The binder covers a mixed surface on the probable cyclase OtaY from Aspergillus niger: a largely hydrophobic pocket between helices and strands, bordered by loops carrying both polar and nonpolar side chains. The binder is a nanobody whose third complementarity-determining region, CDR3, reaches into this pocket while CDR1, CDR2 and some framework residues meet the rim.

Target sequence: MDLKSRAETFLTTIVNRRETASIEHYLHPDAQFKHNDLPSMSTAELLAFWPQVLDESPDFRVQILATIAEGLRVWVYSRVEGRLGKGVMDDVHMLEFDGNGLLIRSRGIQREVVEEMEK

Starting nanobody: QVQLVESGGGLVQAGGSLRLSCAASGFTSSNSAEAWFRRAPGKEREFVAYISWNDRSIEYTDSVKGRFTISRDHAKNTVSLQMNSLRPEDTAVYYCAKVLYSFLFGSDYWGQGTRVTVSA

Computed backbone of the complex, before any changes:
């Protein structure tokens, strides 16, 4: 199974193509999604929130910069823009799949890309 | 224009109580997780309290369990932290955070912070 392509296709499908109907086909029902120091988010929470995220961020876009896979783990480095109230961001998405190609765990880290300051 | 504004900080004696509030504006939806963090002088920011988007998951850091209560008013789009039995070690700048869940692209928003000082 080509998990690099699966991870990249998933990200661009849910963000760039804004396809909400296919999200659950990528997700294990017991998956855990961690953001920063907050408790993990469940699949049910993600599915409930994703349409709202898209509605609030009409310009939300992701550009895949690099992808590395080993076993069932895929790390995706991407550039992200158009999130509500955010500038351009660099994200690393650390994904873990099960043997059936369903996402079971993720953790993300991100930082804002600092624009060159005027002198 | 999205904004979070904390209020309710101040000076209080040990054993006293304060109620912090966080008002959100510029957000078009109420579906978010919300949290309080604090930064004590000379220390890194630490997690204090969390409430999930549907109010069904609430967590506290161990040092505040039983003393602090997080709550949310969906109609007013505000989050509060009731702090009872305050101790000098609770002295910190308290920040509210709002997280719009987006799978891998979580968007977290932060307030400017409100100072809490607990005197012996």
């Amino acid at each position: 199974m080509d998990l690099k392509s699966r991870a990249e296709t998933f990200l661009t499908t849910i963000v760039n193509r804004r396809e909400t109907a296919s999200i659950e086909h990528y997700l294990h029902p017991d998956a855990q999604f961690k953001h920063n120091d907050l408790p993990s988010m469940s699949t049910a929470e993600l599915l409930a929130f994703w349409p709202q995220v898209l509605d609030e961020s009409p310009d939300f876009r992701v550009q895949i910069l690099a992808t590395i896979a080993e076993g069932l783990r895929v790390w995706v480095y991407s550039r992200v823009e158009g999130r509500l109230g955010k500038g351009v961001m660099d994200d690393v998405h650390m994904l873990e799949f099960d043997g059936n190609g369903l996402l079971i765990r993720s953790r993300g880290i991100q930082r804002e890309v600092v624009e060159e300051m005027e002198k | 224009q999205v904004q979070l504004v904390e209020s309710g900080g101040g000076l209080v004696q040990a054993g006293g109580s304060l109620r912090l509030s966080c008002a959100a504006s510029g957000f078009t939806s109420s579906n978010s997780a919300e949290a309080w963090f604090r930064r004590a002088p000379g220390k890194e920011r630490e997690f204090v309290a969390y409430i999930s988007w549907n109010d069904r998951s609430i967590e506290y850091t161990d040092s505040v369990k039983g003393r602090f209560t997080i709550s949310r008013d969906h109609a007013k789009n505000t989050v509060s932290l009731q702090m009872n039995s305050l101790r000098p070690e609770d002295t910190a700048v308290y920040y509210c955070a709002k997280v719009l869940y987006s799978f891998l692209f979580g968007s977290d928003y932060w307030g400017q912070g409100t100072r809490v000082t607990v005197s012996a």

All structures and binding effects here come from computation rather than measurement. Residues are numbered sequentially along each chain, not by an antibody scheme. Every swap is in the nanobody, and each variant is built on and compared with the current lead, initially the starting design.

## Variant 1

What does D108M, replacing a CDR3 aspartate with methionine, do?

Prediction: The variant scores about level with the current lead and is not kept. Asp108 hydrogen-bonds to target Asn36. Methionine gives this up but touches target His35 and Leu38, retaining the backbone bond to Lys86. The nonpolar contact may offset the polar loss.

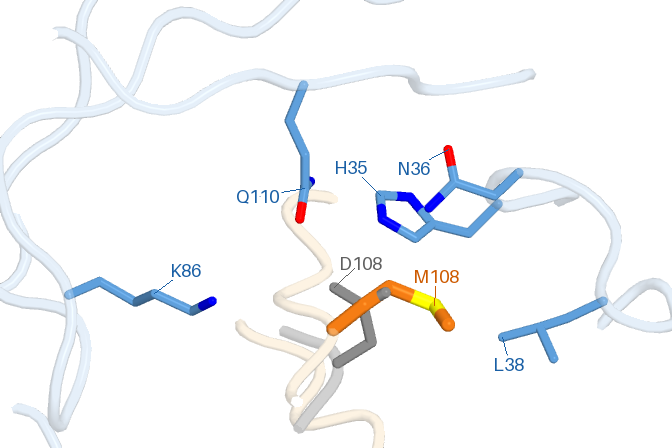
D108M, with the old side chain gray, the new one orange, and target residues including His35, Asn36 and Leu38 blue. Throughout, dashed lines are the polar contacts of just the one model drawn; the text counts only contacts that most of the models share.

## Variant 2

How does the complex respond to S52R in CDR2 with G106L in CDR3?

Prediction: This pair probably scores below the current lead and is dropped. Ser52 only grazes target Glu45, whereas arginine forms a salt bridge with it and bonds to the target's Ser40 backbone. Leu106 keeps the backbone bonds to target Arg83 and Gln110 and adds contact with His35. These gains do not explain the likely decline.

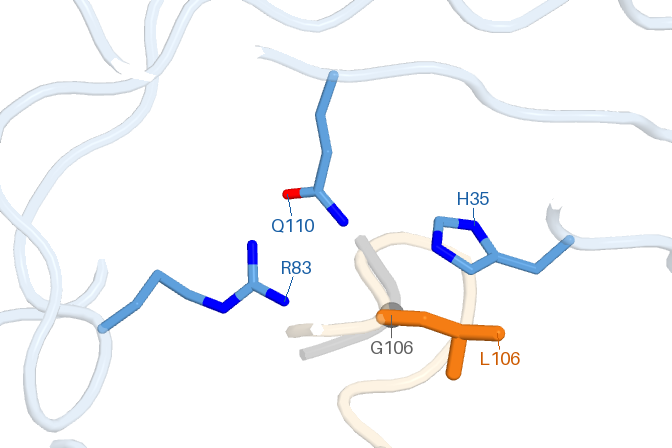
G106L beside target His35, Arg83 and Gln110.

## Variant 3

What if S52R comes with S102F in CDR3?

Prediction: The swaps are predicted to stabilize the complex greatly, and this variant becomes the current lead. Arg52 again engages target Glu45 and Ser40. Ser102 hardly reaches target Val53 and Phe60, but phenylalanine rests against them and against Ser57, Arg83 and Leu84. Filling this partly hydrophobic space plausibly helps, although neither swap is tested alone.

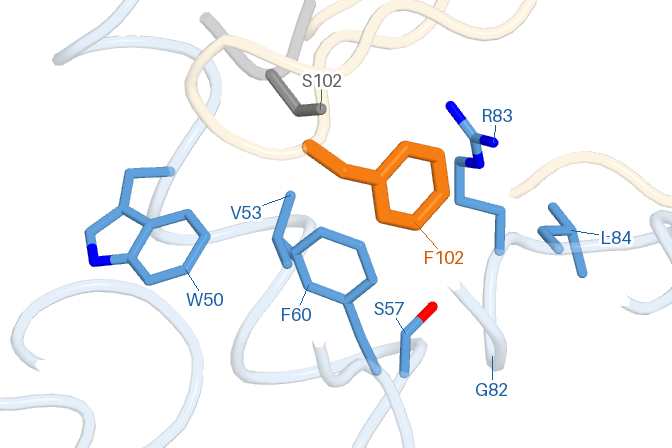
S102F among target Val53, Ser57, Phe60, Arg83 and Leu84.

## Variant 4

How do the branched side chains of R52V and F102I compare?

Prediction: The variant scores slightly above the current lead and replaces it. Val52 trades the salt bridge for contact with target Phe49, while binder Ser57 now bonds to target Glu45. Ile102 keeps target Val53 and Phe60, adds Leu54, and leaves Ser57, Arg83 and Leu84. Compact nonpolar groups seem to suit these patches, but the small gain cannot be assigned to either.

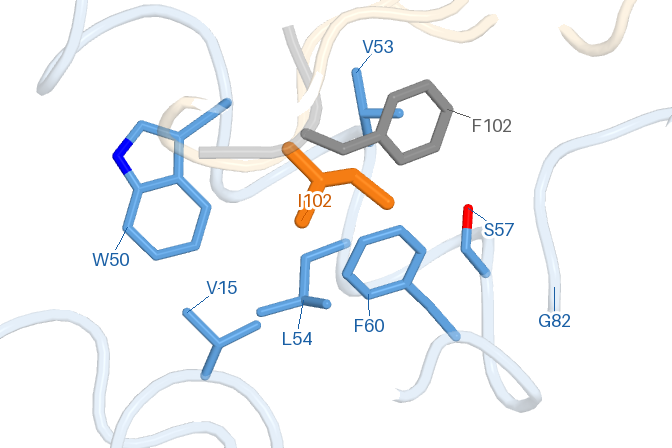
F102I near target Val53, Leu54 and Phe60.

## Variant 5

What follows from placing isoleucines in CDR3 with V99I and D108I?

Prediction: Together they are predicted to destabilize the complex, so the current lead stands. Binder position 99 touches target Leu38 either way. Asp108 now hydrogen-bonds to target His35 and Asn36, and isoleucine lies against them without those bonds. Losing polar partners may matter, though methionine is tolerated here in variant 1, so branching or V99I could be responsible.

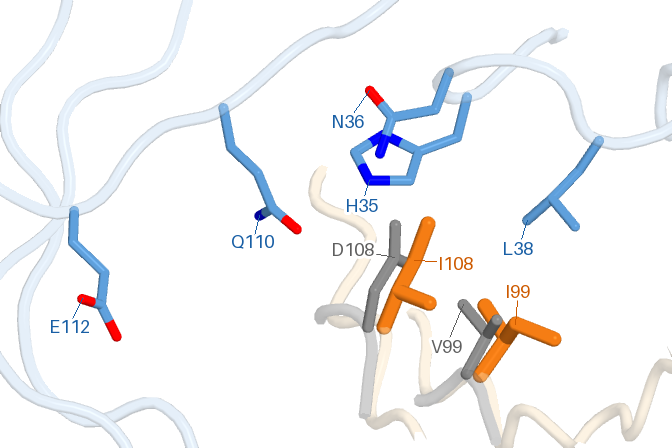
D108I and V99I with target His35, Asn36 and Leu38.

## Variant 6

What happens with glutamates at two CDR3 positions, F105E and D108E?

Prediction: This variant falls far below the current lead. Phe105 sits among target Leu11, Phe60, Val62, Val80, Asp91 and His93. Glu105 bonds to target His93 and Gln110 but loses much of the hydrophobic contact and brings its negative charge near Asp91. Glu108 preserves the aspartate's interactions, making position 105 the likelier cause.

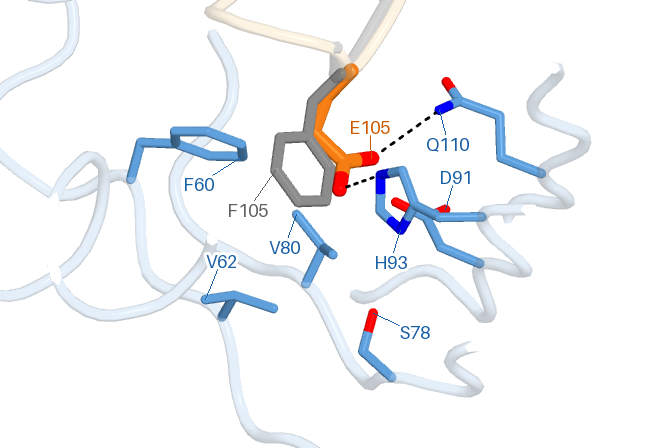
F105E amid target Phe60, Asp91, His93 and Gln110.

## Variant 7

What does the uncharged swap F105Q do alone?

Prediction: It is predicted to destabilize the complex severely. Glutamine still meets target Phe60 and Val62 but loses Leu11, Val80, Asp91 and His93. A large penalty thus needs no charge repulsion, which suggests that this pocket favors a broad nonpolar ring over an amide.

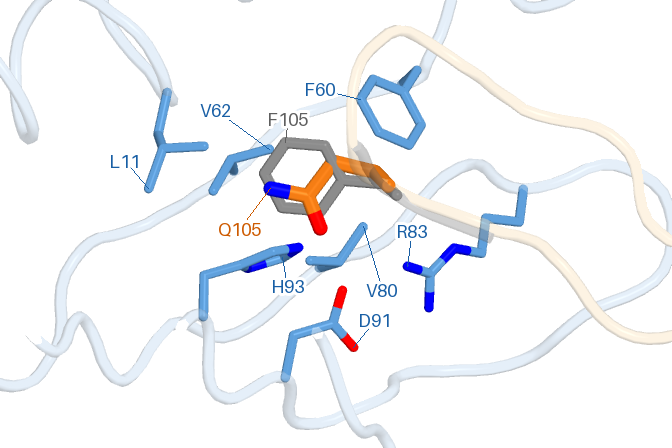
F105Q with target Leu11, Phe60, Val62 and Val80.

## Variant 8

How does I102F fare alongside G106I?

Prediction: The pair scores far below the current lead. Phe102 exchanges target Leu54 for Ser57 and Arg83, while Ile106 adds target His35 and keeps its backbone bonds. Since phenylalanine is accommodated in variant 3, suspicion falls on G106I. Glycine may permit a backbone shape that larger residues resist, though the contacts do not establish this.

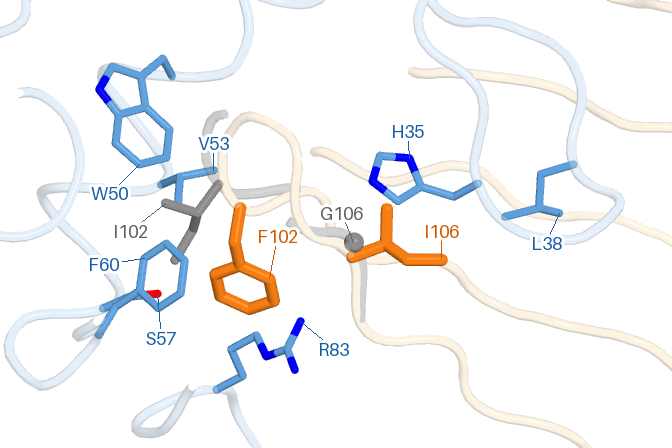
I102F and G106I near target His35, Val53, Phe60 and Arg83.

## Variant 9

Where does F105T, with its short hydroxyl-bearing side chain, place the design?

Prediction: It scores below the current lead. Threonine hydrogen-bonds to target His93 and touches Phe60, but no longer reaches Leu11, Val62 or Val80. The new bond apparently cannot repay the loss of the ring's hydrophobic contact.

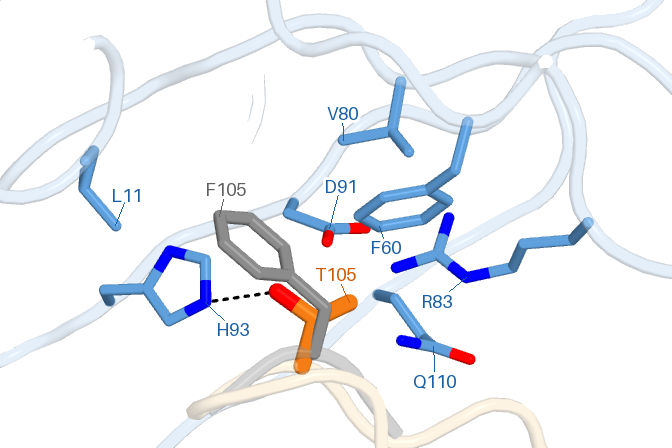
F105T with target Leu11, Phe60, Val80 and His93.

## Variant 10

What comes of enlarging side chains with A33L in CDR1 and L104Y in CDR3?

Prediction: The combination is predicted to destabilize the complex and is set aside. Binder position 33 moves from target Phe49 to Leu38. Tyr104 retains target Phe33 and His93 and gains Leu95 and Leu103, but loses Leu11. Binder Asp55 also approaches the like-charged target Glu45, while binder Arg45 gains a salt bridge to target Asp37. Either enlargement might disturb the fit.

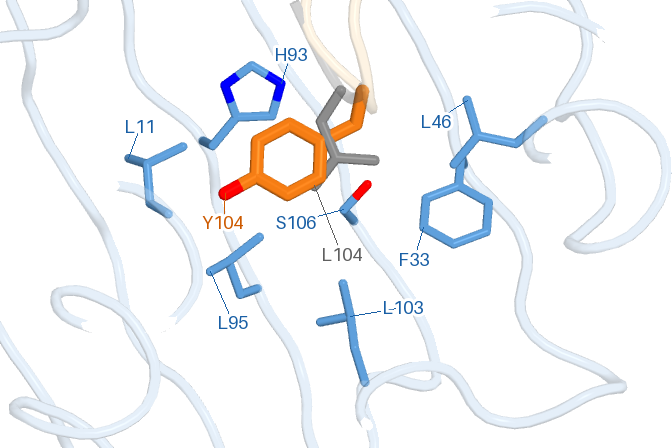
L104Y among target Phe33, His93, Leu95 and Leu103.

## Variant 11

What happens when F103G removes a CDR3 side chain?

Prediction: The swap is predicted to stabilize the complex, and the variant becomes the current lead. Phe103 contacts target Phe10, Leu11, Val15, Ile23, Leu27, Leu46 and Trp50, whereas glycine only brushes Ile14, Leu46 and Trp50. Neighboring binder Leu104, however, now reaches target Phe10 and Leu46. The contacts alone do not explain the gain. Perhaps the ring crowds the pocket, or glycine lets the loop settle more comfortably.

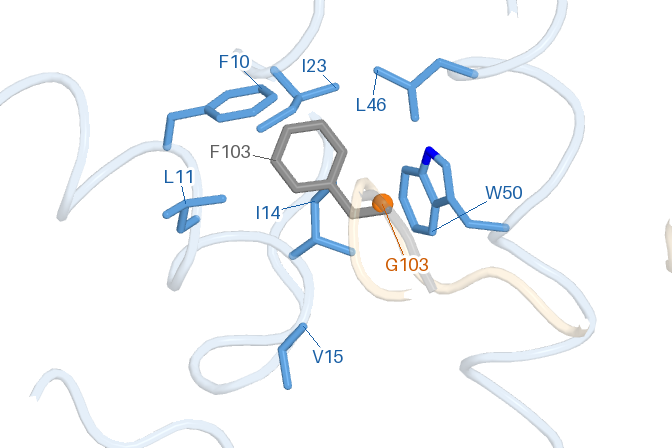
F103G with target Phe10, Ile14, Leu46 and Trp50.

## Variant 12

What is the effect of W53H in CDR2 together with I102F?

Prediction: The result lies far below the current lead. His53 keeps target Phe49 but loses Ala48. The nanobody shifts, and Phe102 meets target Met41 and Phe49 instead of Val53, Leu54 and Phe60. Framework contacts with target Asp37, Leu38 and Pro39 also disappear. The altered seating may explain the loss, but its cause is not isolated.

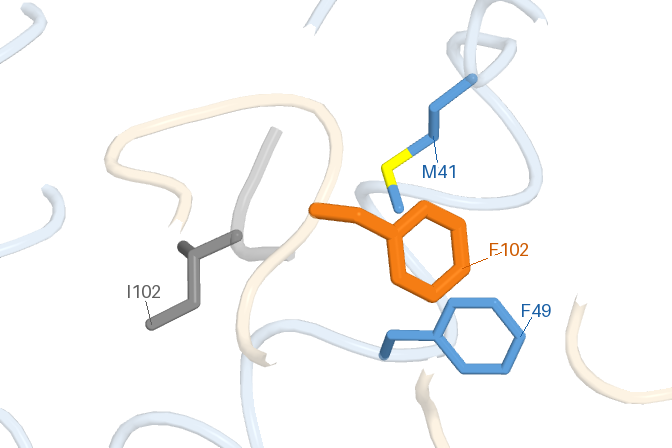
I102F near target Met41 and Phe49, with the old binder laid onto the new pose.

## Variant 13

How do Y101H and L104T, both in CDR3, affect the complex?

Prediction: They are predicted to destabilize it. His101 keeps target Met41 and Phe49 while exchanging His35 for Leu46. Thr104 adds a hydrogen bond to target His93 but loses the leucine's reach to Leu11 and Leu46. Smaller, more polar side chains may fill this region less well.

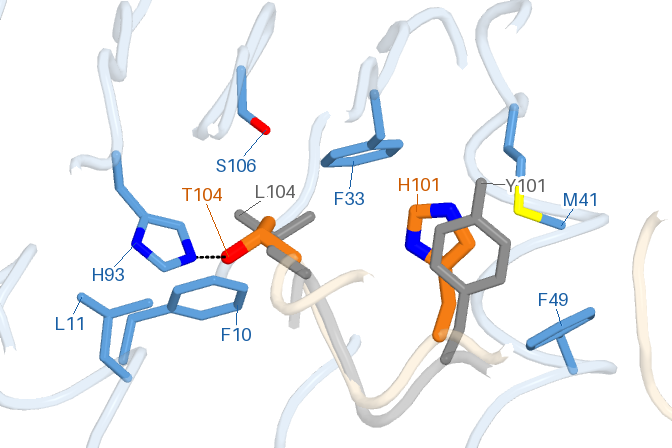
L104T and Y101H with target Phe10, Phe33, Met41, Phe49 and His93.

## Variant 14

What does pairing I102Y with G106V produce?

Prediction: The variant scores below the current lead. Tyr102 retains the isoleucine's partners, adds target Ser57 and Arg83, and bonds to the Leu84 backbone. Val106 touches target His35 with its backbone bonds intact. These local gains leave the decline unexplained, though loop strain or the lost bond from binder Asn31 to target Phe49 could contribute.

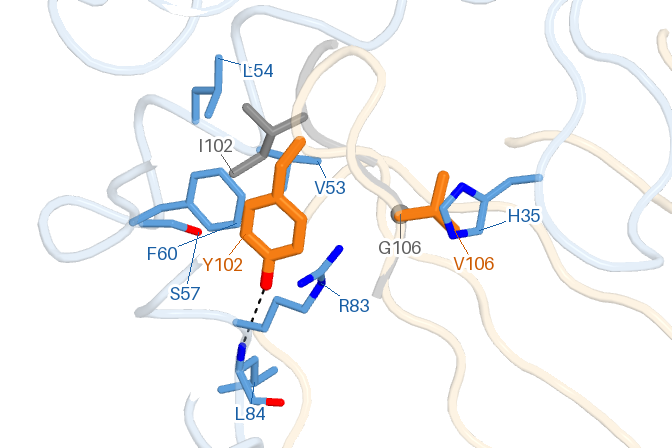
I102Y and G106V beside target His35, Val53, Arg83 and Leu84.

## Variant 15

How does the design respond to Y50I and S57K in CDR2?

Prediction: A large destabilization is predicted. Ile50 touches target Leu38 and Pro39 as tyrosine does, while Lys57 replaces serine's bond to target Glu45 with one to the Ser40 backbone. The nanobody moves, and its Phe37 loses target Asp37 and Leu38. Either swap could be upsetting the fit along the rim.

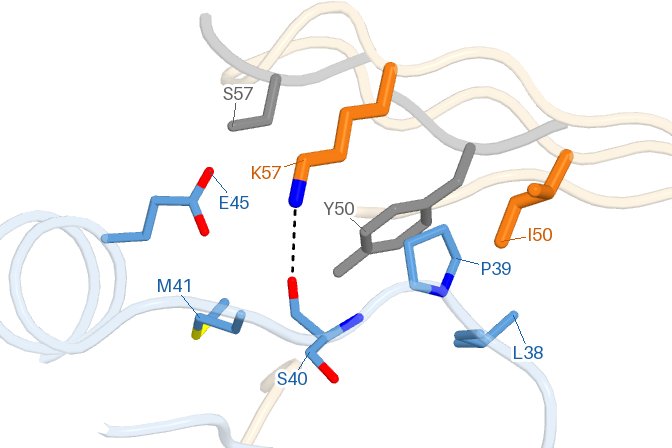
Y50I and S57K near target Leu38, Pro39, Ser40 and Glu45.

## Variant 16

What results from V52R with W53A?

Prediction: This pair scores far below the current lead. Arg52 leaves target Phe49 to form a salt bridge with Glu45 and bond to the backbone of Pro39 and Ser40. Ala53 has no lasting contact where tryptophan covers target Ala48 and Phe49, and the nanobody repositions. Because arginine is accommodated in variant 3, losing tryptophan is the likelier cause.

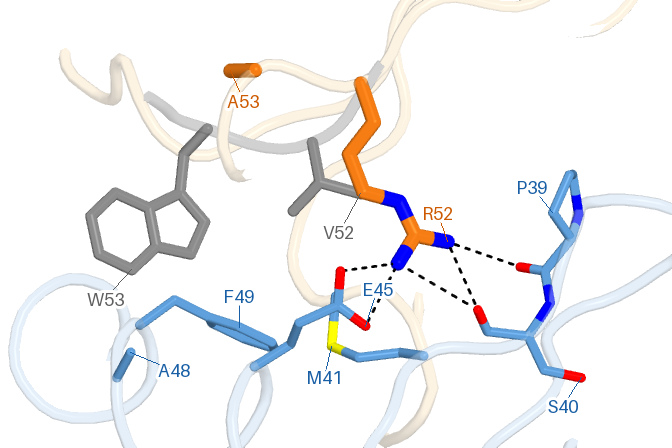
V52R and W53A with target Ser40, Glu45, Ala48 and Phe49.

## What the predictions favor

The best design is variant 11, which carries S52V, S102I and F103G relative to the start and scores far above it, with a confidently predicted interface.

Final nanobody: QVQLVESGGGLVQAGGSLRLSCAASGFTSSNSAEAWFRRAPGKEREFVAYIVWNDRSIEYTDSVKGRFTISRDHAKNTVSLQMNSLRPEDTAVYYCAKVLYIGLFGSDYWGQGTRVTVSA

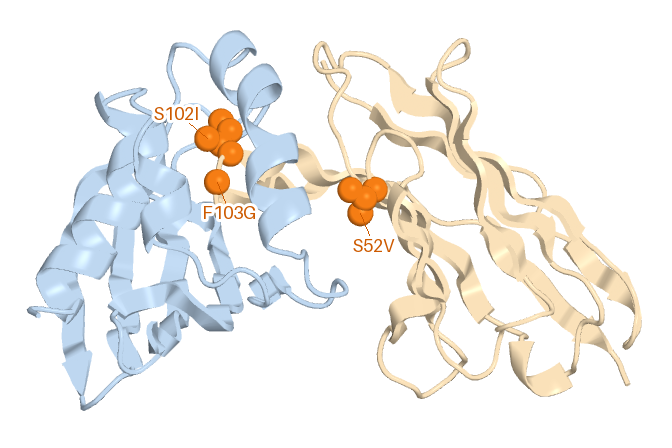
The whole final complex, with the target pale blue, the binder pale orange and side chains that differ from the start as orange spheres.

The predictions favor a CDR3 that fits hydrophobic side chains into the pocket. The clearest case is binder Phe105, against target Leu11, Phe60, Val62 and Val80, where every polar replacement scores lower. Binder Ile102 meets target Val53, Leu54 and Phe60, and binder Leu104 meets target Phe10, Phe33 and Leu46. Between them, Gly103 is preferred to phenylalanine despite touching less.

At the polar edge, the favored design keeps Gly106, whose backbone bonds to target Arg83 and Gln110, and Asp108, which bonds to target His35 and Asn36, although methionine is tolerated there in the starting design. On the rim, binder Val52, Trp53 and Tyr101 surround target Phe49, binder Tyr50 covers target Leu38 and Pro39, and binder Ser57 bonds to target Glu45.

The predictions argue against polar or charged residues at binder position 105. Less firmly, since these swaps come only in pairs, they disfavor enlarging Gly106, shrinking Trp53, replacing Leu104 with tyrosine or threonine, and making changes that pull the framework off the target's Asp37 to Pro39 loop.